# Mutating a minibinder against a methyltransferase

The target is a class I SAM-dependent methyltransferase from Burkholderiales.

Target sequence: YWAAHFARDDPRAGARKAREAFEAKLAANPALYGPVRVGTLGSGPRFADLNPTGGADRVLTFRNVHNWLAAGHLDATLQACFAALKPGGVLGVVEHRAAPGTPIERMKDSGYIPEAFMIERAQAAGFELAERSEVNANPRDTRDHAKGVWALPPTLAGGEVAREKYLAIGESDRFTHRYRKPG

Starting binder: MSEEEIVRKMLRLFGVSLEDLAKAMPEFPPSKEELIEELREANGILIIKYEGGKMRVRMIRFPPRRR

In silico complex, binder last:
């Protein structure tokens, strides 16, 4: 197994503390985590260190693109995913779906990503969109919550405020995309 | 559709079987129910390679931010 985390010598004290806590968690439960190897987060070439010999067949990611955008390494992470795949390999993406035209700062604040934005960034990394599915869609989600996607279950960031409304919506509306590495 | 059916349909789109994932998860293999919940709550990247007809899975987890 491989994990990506902040470097032990990250210049930010908070990142170093988070790395130390992560290593302590792994060490505390060796029967559960086994020999986990840790790579450095946010380094584009660092995913090549985690890449299986001869390239991967599939790379899957779920509800994480908004975090990569907010952290400032979205394009580098997509490039690493592209490099990890063999030609003809598949990138699968599930993400909270924003209304078309949502500006980048709203994406970061809300956790929602427009489909067109995702497609554009995946294409810039070299991927082709092969298929979309509505299997993870939720038309009840208005995608306009003041606390962003985290107003919805399971987070319920509003606490008791409008709780019945958010429970009735359920989990976020999500797009599901299959991308292909050419060749 | 049930949660399992949604997850299976999603994985079929990606060319991945839920059974193969459950078998390929190392030392802490989840039940199907636990794997379905992990996929719903995953905070990372799964890297999948087929070697000799067997699935091998690596997971890259990011530091917690927001699901």
């Amino acid at each position: 197994y491989w994990a990506a985390h902040f470097a032990r010598d990250d210049p930010r004290a908070g990142a170093r503390k988070a790395r130390e806590a992560f290593e302590a968690k792994l060490a505390a439960n060796p029967a559960l985590y086994g020999p986990v190897r840790v790579g450095t987060l946010g380094s584009g070439p660092r995913f090549a260190d985690l890449n299986p010999t001869g390239g991967a067949d599939r790379v899957l990611t779920f509800r994480n693109v908004h975090n990569w955008l907010a952290a400032g390494h979205l394009d580098a992470t997509l490039q690493a995913c592209f490099a990890a795949l063999k030609p003809g390999g598949v990138l699968g993406v599930v993400e909270h779906r924003a209304a078309p035209g949502t500006p980048i700062e709203r994406m970061k604040d809300s956790g929602y990503i427009p489909e067109a934005f995702m497609i554009e960034r995946a294409q810039a990394a070299g991927f082709e969109l092969a298929e979309r599915s509505e299997v993870n869609a939720n038309p009840r989600d208005t995608r306009d919550h003041a606390k962003g996607v985290w107003a919805l279950p399971p987070t319920l960031a509003g606490g008791e405020v409008a709780r019945e409304k958010y429970l009735a919506i359920g989990e976020s509306d999500r797009f599901t995309h299959r991308y292909r590495k050419p060749g | 559709m049930s949660e399992e059916e949604i997850v299976r349909k999603m994985l079929r789109l990606f060319g991945v079987s839920l059974e193969d994932l459950a078998k390929a998860m190392p030392e802490f293999p989840p039940s199907k129910e636990e794997l379905i919940e992990e996929l719903r709550e995953a905070n990372g990247i799964l890297i999948i390679k087929y070697e000799g007809g067997k699935m091998r899975v690596r997971m890259i987890r990011f530091p917690p931010r927001r699901r």

All structures and binding effects here are computed rather than measured, and would need confirming by experiment.

## F62R

Q: Would F62R leave the binder holding the target any differently from the starting design?

A: Yes, it is predicted to bind more weakly. Phe62, on the binder's second strand, rests against target Leu41 and Trp68, whereas arginine lies against target Phe6. A charged side chain probably suits this hydrophobic patch poorly. The starting design remains the running best.

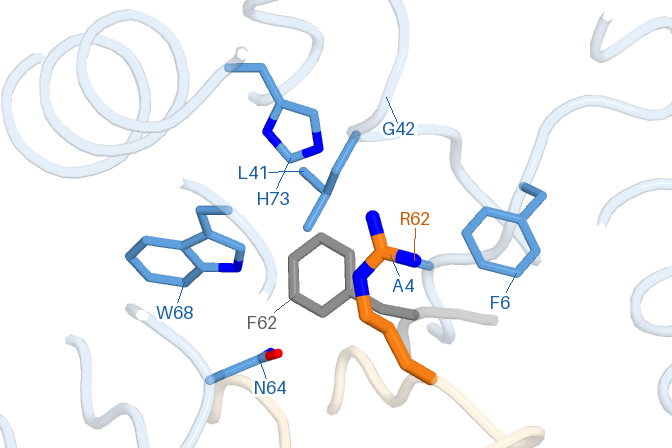
F62R near target Phe6, Leu41 and Trp68, with the old side chain gray, the new one orange and target residues blue. Only one of the repeated predictions is pictured each time, with dashes for its possible hydrogen bonds; the text counts only contacts that most of the models share.

## G44I+R66Y

Q: Suppose G44I+R66Y is introduced. What happens to binding?

A: It is expected to improve. On the binder's first strand, Gly44 hydrogen-bonds to target Thr61. Ile44 instead pairs backbones with target Phe62, packs against it and bonds to target Asn64. In the binder's tail, position 66 trades target His66, Asn67 and Trp150 for Phe6. Isoleucine may steady the strand better than flexible glycine, but neither mutation is tested alone. Both enter the running best.

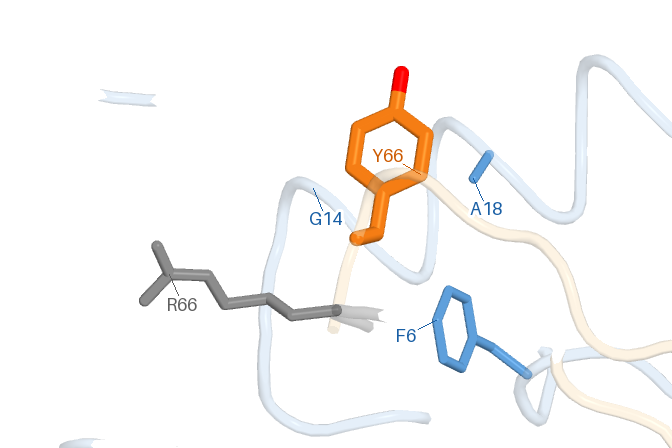
R66Y near target Phe6, Gly14 and Ala18, with the old binder laid onto the new pose.

## E27Q

Q: How does the E27Q design bind compared with the running best?

A: About equally well, by prediction. Glu27, in a binder loop, has no lasting contact with the target, and glutamine only grazes target Leu32 and Pro35. The charge seems to matter little at this fringe. The mutation is not kept.

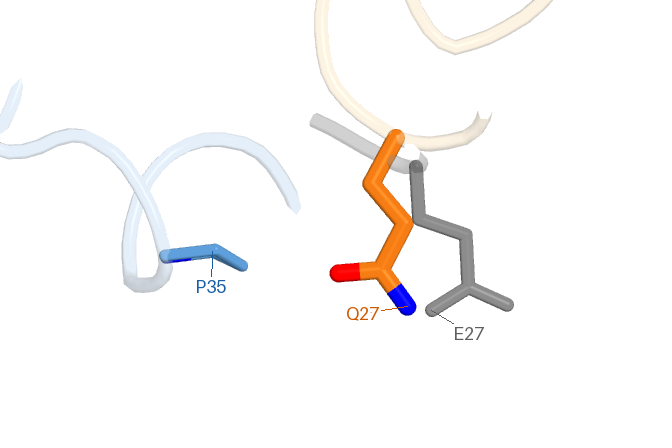
E27Q beside target Pro35.

## R58E

Q: Does R58E make the binder stickier?

A: No, it is modelled as about equally sticky. Arg58, on the binder's second strand, leans on target Trp2, while glutamate finds no regular partner. Even a charge reversal is tolerated, which suggests that this contact is dispensable. The running best stands.

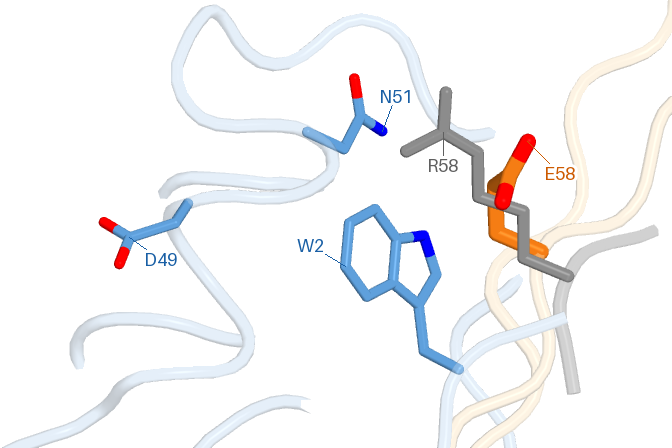
R58E near target Trp2, Asp49 and Asn51.

## E41L

Q: Good or bad for binding: E41L?

A: Neither, as computed. Glu41, in the binder's third helix, only brushes target Arg63 and Arg174. Leucine settles against target Glu171, a charged neighbor that probably offers a hydrophobic side chain little reward. The mutation is set aside.

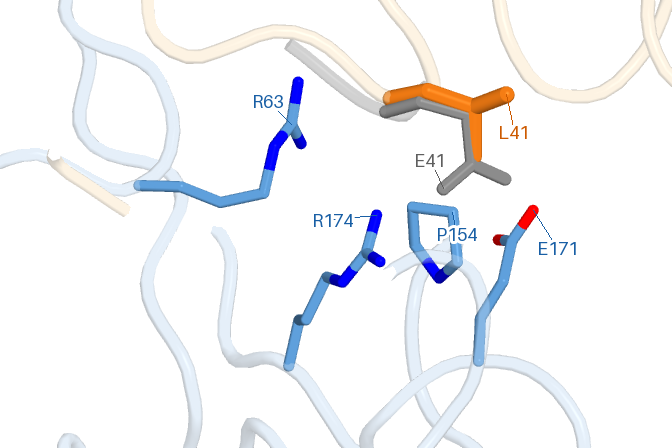
E41L among target Arg63, Pro154, Glu171 and Arg174.

## R58Y

Q: Would R58Y bind any differently from the running best?

A: Yes, more weakly in the prediction. Binder position 58 shifts from target Trp2 to Pro52. Since R58E gives up Trp2 harmlessly, the cost may lie elsewhere: binder Ile6 loses target Val135, and binder Phe14 loses target Phe62 and Arg178. The binder keeps Arg58.

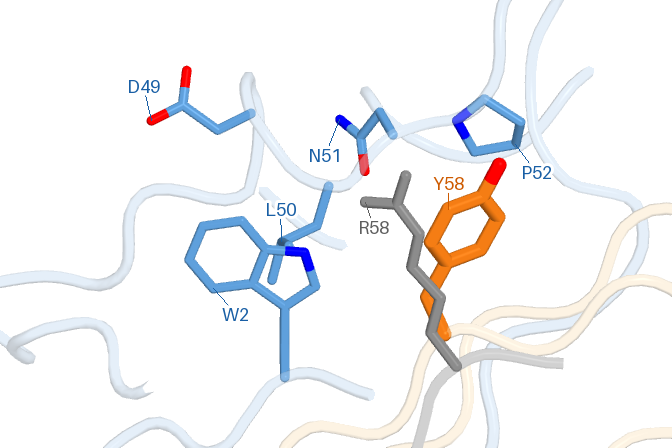
R58Y near target Trp2, Leu50 and Pro52.

## E41P+I47Q

Q: Suppose the binder carries E41P+I47Q. What happens to its binding?

A: It is predicted to weaken greatly. Binder Pro41 still skims target Arg63, but binder Glu38 loses its backbone bond to that residue. Binder Ile47 lightly touches target Asn51, Ala56 and Arg58, whereas glutamine sits against Ala56. Proline lacks a backbone NH and may distort the helix, and glutamine favors strands less than isoleucine does. Either could be responsible, and both are dropped.

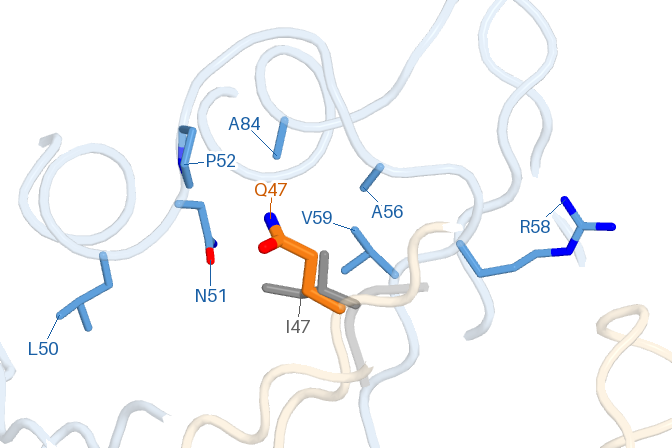
I47Q near target Asn51, Ala56, Arg58 and Val59.

## N43D

Q: How does the N43D design compare with the running best?

A: Its computed binding is much the same. Asn43, on the binder's first strand, hydrogen-bonds to the backbone of target Arg63. Aspartate loses the bond but lies against that arginine, where its negative charge may compensate. The running best is unchanged.

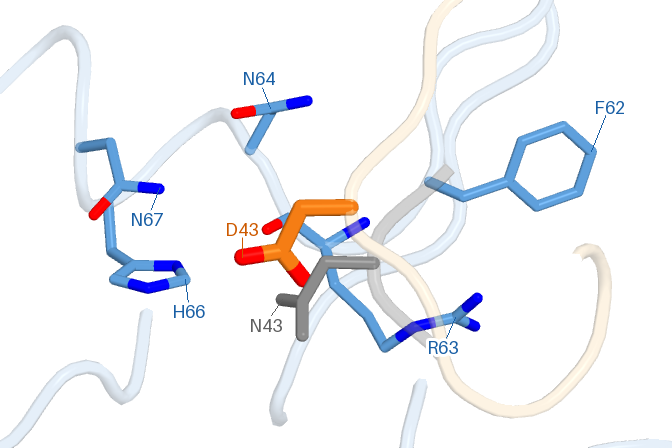
N43D near target Phe62, Arg63 and Asn64.

## L39Q+R61Y

Q: Does L39Q+R61Y make the binder stickier?

A: No, it is predicted to be far less sticky. Binder Gln39 retains leucine's contacts with target Phe62 and Arg63, and binder position 61 only grazes the target's N-terminal stretch before and after. These contacts explain little. Elsewhere, binder Phe14 loses target Phe62, and binder Asn43 and Ile44 lose hydrogen bonds. A polar group beside the target's ring may unsettle this region, though the tyrosine could also contribute. Neither mutation is kept.

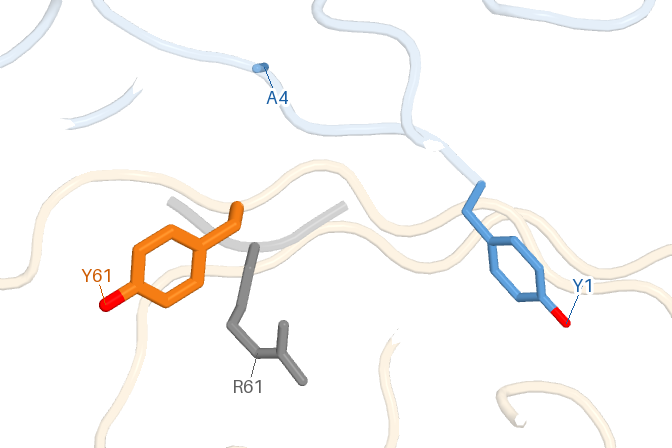
R61Y beside target Tyr1 and Ala4.

## F14G

Q: Good or bad for binding: F14G?

A: Very bad, according to the prediction. Phe14, in the binder's first helix, nestles among target Leu60, Phe62, Gly92, Val94, Thr176 and Arg178. Glycine preserves only the backbone hydrogen bond to target Arg58. Removing the ring probably leaves a gap over the target's sheet, and glycine may also loosen the helix. The binder keeps Phe14.

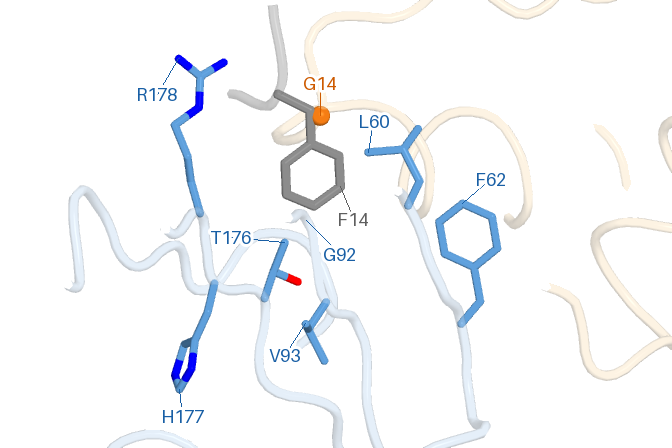
F14G among target Leu60, Phe62, Gly92, Thr176 and Arg178.

## I45M

Q: Would I45M leave the binder holding the target any differently?

A: Yes, it is modelled to bind more strongly. Ile45, on the binder's first strand, contacts target Thr61, while methionine reaches target Phe47, Val59 and Trp68. Its longer, flexible side chain seems to fit this hydrophobic cluster better. The binder's tail also gains contacts with target Asn67 and Trp150. I45M joins the running best.

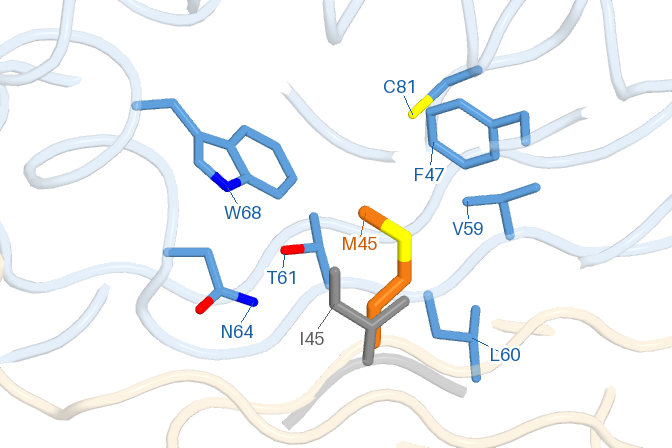
I45M among target Phe47, Val59, Thr61 and Trp68.

## P63L+R67Q

Q: Suppose P63L+R67Q is introduced. What happens to binding?

A: Little change is expected. In the binder's tail, Leu63 keeps target His5 but gives up proline's contacts with Phe6, Leu41 and Asn67. Binder position 67 loses target Ala70 and a salt bridge to Asp109, gaining packing against target Trp150 and Pro154 along with new hydrogen bonds. Gains and losses may cancel. The pair is left out.

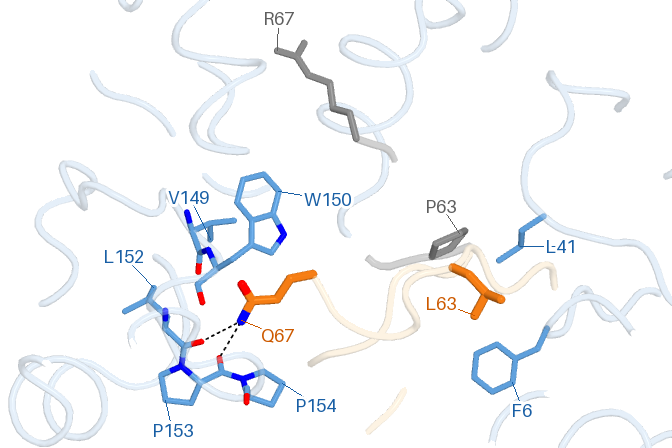
P63L and R67Q near target Phe6, Leu41, Trp150 and Pro154, with the old binder laid onto the new pose.

## L39I

Q: How does the L39I design bind compared with the running best?

A: More weakly, by prediction. In the binder's third helix, both residues contact target Phe62 and Arg63, so the local contacts do not explain it. Isoleucine branches nearer the backbone and may fit the helix less comfortably. Farther away, binder Leu13 loses packing against target Arg178, and binder Pro64 loses its hydrogen bonds. The binder keeps Leu39.

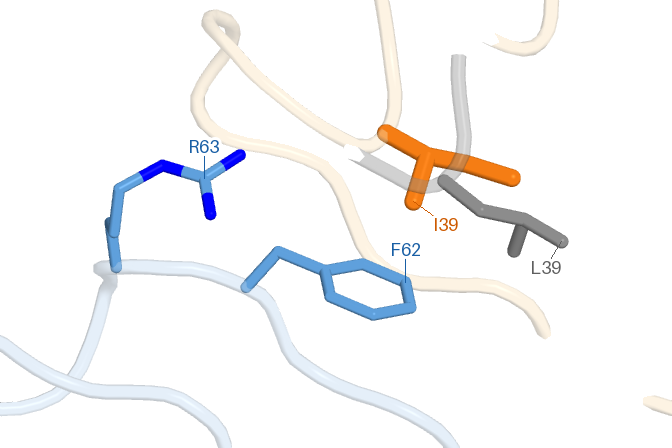
L39I beside target Phe62 and Arg63.

## E27Q+F28Y

Q: Does E27Q+F28Y make the binder stickier?

A: Yes, it is computed to be stickier. Binder Phe28 lies against target Tyr1, Tyr33, Pro35 and Val36. Tyrosine keeps Tyr33 and Val36, reaches target Phe22 and Leu26, and hydrogen-bonds to target Lys25. Binder Glu34 also gains a salt bridge to that lysine and a hydrogen bond to target Tyr33. Binder Gln27 makes only glancing contact, and E27Q alone changes little in an earlier design, so the tyrosine is the likelier cause. Both mutations are carried forward.

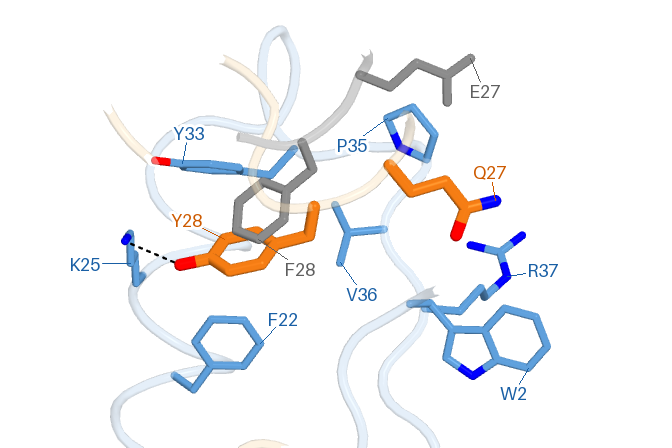
E27Q and F28Y near target Phe22, Lys25, Tyr33, Pro35 and Val36.

## Y28F+N43D

Q: Good or bad for binding: Y28F+N43D?

A: Bad, as modelled. Without its hydroxyl, binder residue 28 keeps target Tyr33 and Val36 but loses Phe22, Lys25 and Leu26. The salt bridge from binder Glu34 goes too, and binder Asp43 lacks asparagine's bond to target Arg63. N43D alone is tolerated in an earlier design, which points toward Y28F. The running best stands.

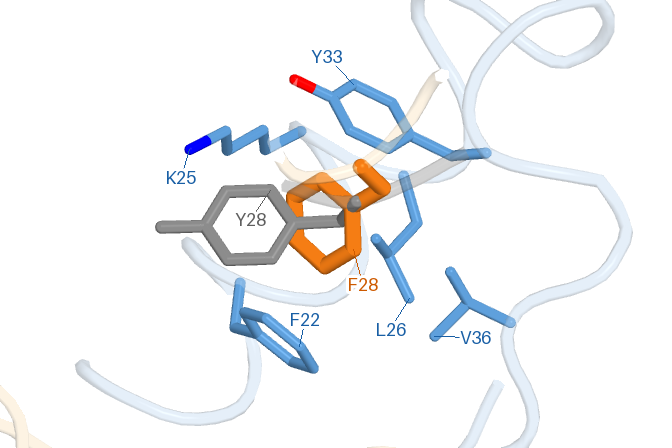
Y28F among target Phe22, Lys25, Leu26, Tyr33 and Val36.

## I44P+Y66R

Q: Would I44P+Y66R bind any differently from the running best?

A: Yes, weaker binding is predicted. Binder Pro44 retains isoleucine's contacts with target Phe62 and Asn64. Binder Tyr66 sits among target Phe6, Arg12, Asn67, Trp68 and Ala71, whereas arginine lies against target Trp150 and bonds through its backbone to target His66 and Asn67. Binder Tyr28 also loses contacts. Lost aromatic packing or a strand strained by proline could each explain the result. Neither mutation is kept.

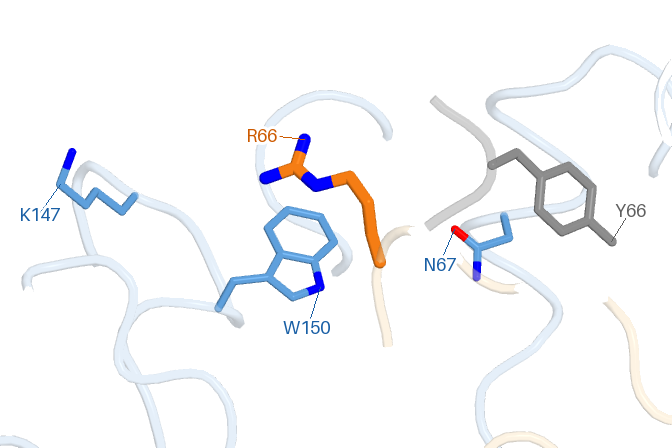
Y66R near target Asn67, Lys147 and Trp150, with the old binder laid onto the new pose.

## Y28F+E34Y

Q: Suppose the binder carries Y28F+E34Y. What happens to its binding?

A: It is expected to weaken. Binder Phe28 touches target Leu32, Tyr33 and Pro35 but lacks tyrosine's hydrogen bond to target Lys25. Binder Tyr34 finds no stable partner, forfeiting glutamate's links to target Lys25 and Tyr33. Releasing the lysine probably matters, though the mutations' shares cannot be separated. Both are discarded.

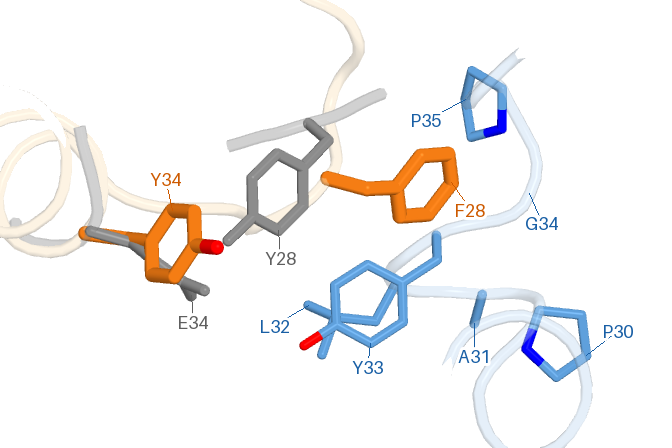
Y28F and E34Y near target Leu32, Tyr33 and Pro35, with the old binder laid onto the new pose.

## The overall best design

The best design carries E27Q+F28Y+G44I+I45M+R66Y. It is predicted to bind far better than the starting design, and its interface is modelled with confidence.

Final binder: MSEEEIVRKMLRLFGVSLEDLAKAMPQYPPSKEELIEELREANIMLIIKYEGGKMRVRMIRFPPRYR

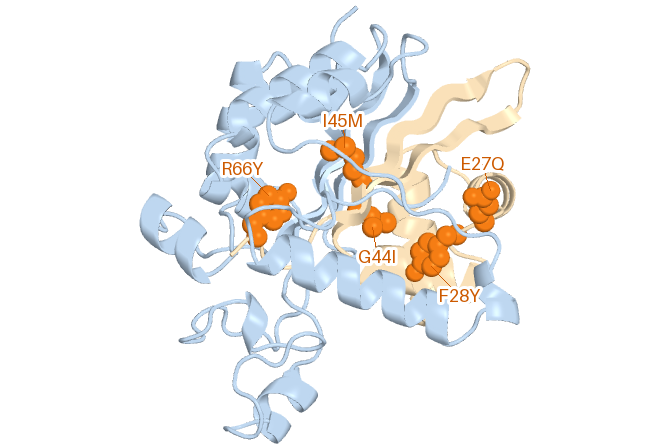
The final complex, with the target pale blue, the binder pale orange and side chains that differ from the start as orange spheres.

## What this target wants from a binder

The predictions favor a binder strand that pairs its backbone, at positions 44, 46 and 48, with the target strand running from Asp57 to Phe62. Hydrophobic binder side chains surround this pairing: Phe14 over the target's sheet, Leu39 against target Phe62, Met45 reaching target Val59 and Trp68, and the binder's own Phe62 against target Leu41 and Trp68. Binder Ile44 and Tyr66 are favored as a pair. So is an arrangement in which binder Tyr28 and Glu34 both hold target Lys25.

Predicted binding suffers when the binder loses its ring at 14, takes arginine at 62 or tyrosine at 58, or swaps leucine for isoleucine at 39. Proline at 41 or 44, glutamine at 39 or 47, and tyrosine at 34 or 61 are also suspect, though each appears only alongside another mutation. Binder positions 27, 41, 43 and 58 tolerate some changes of charge, but those changes alone bring no predicted gain.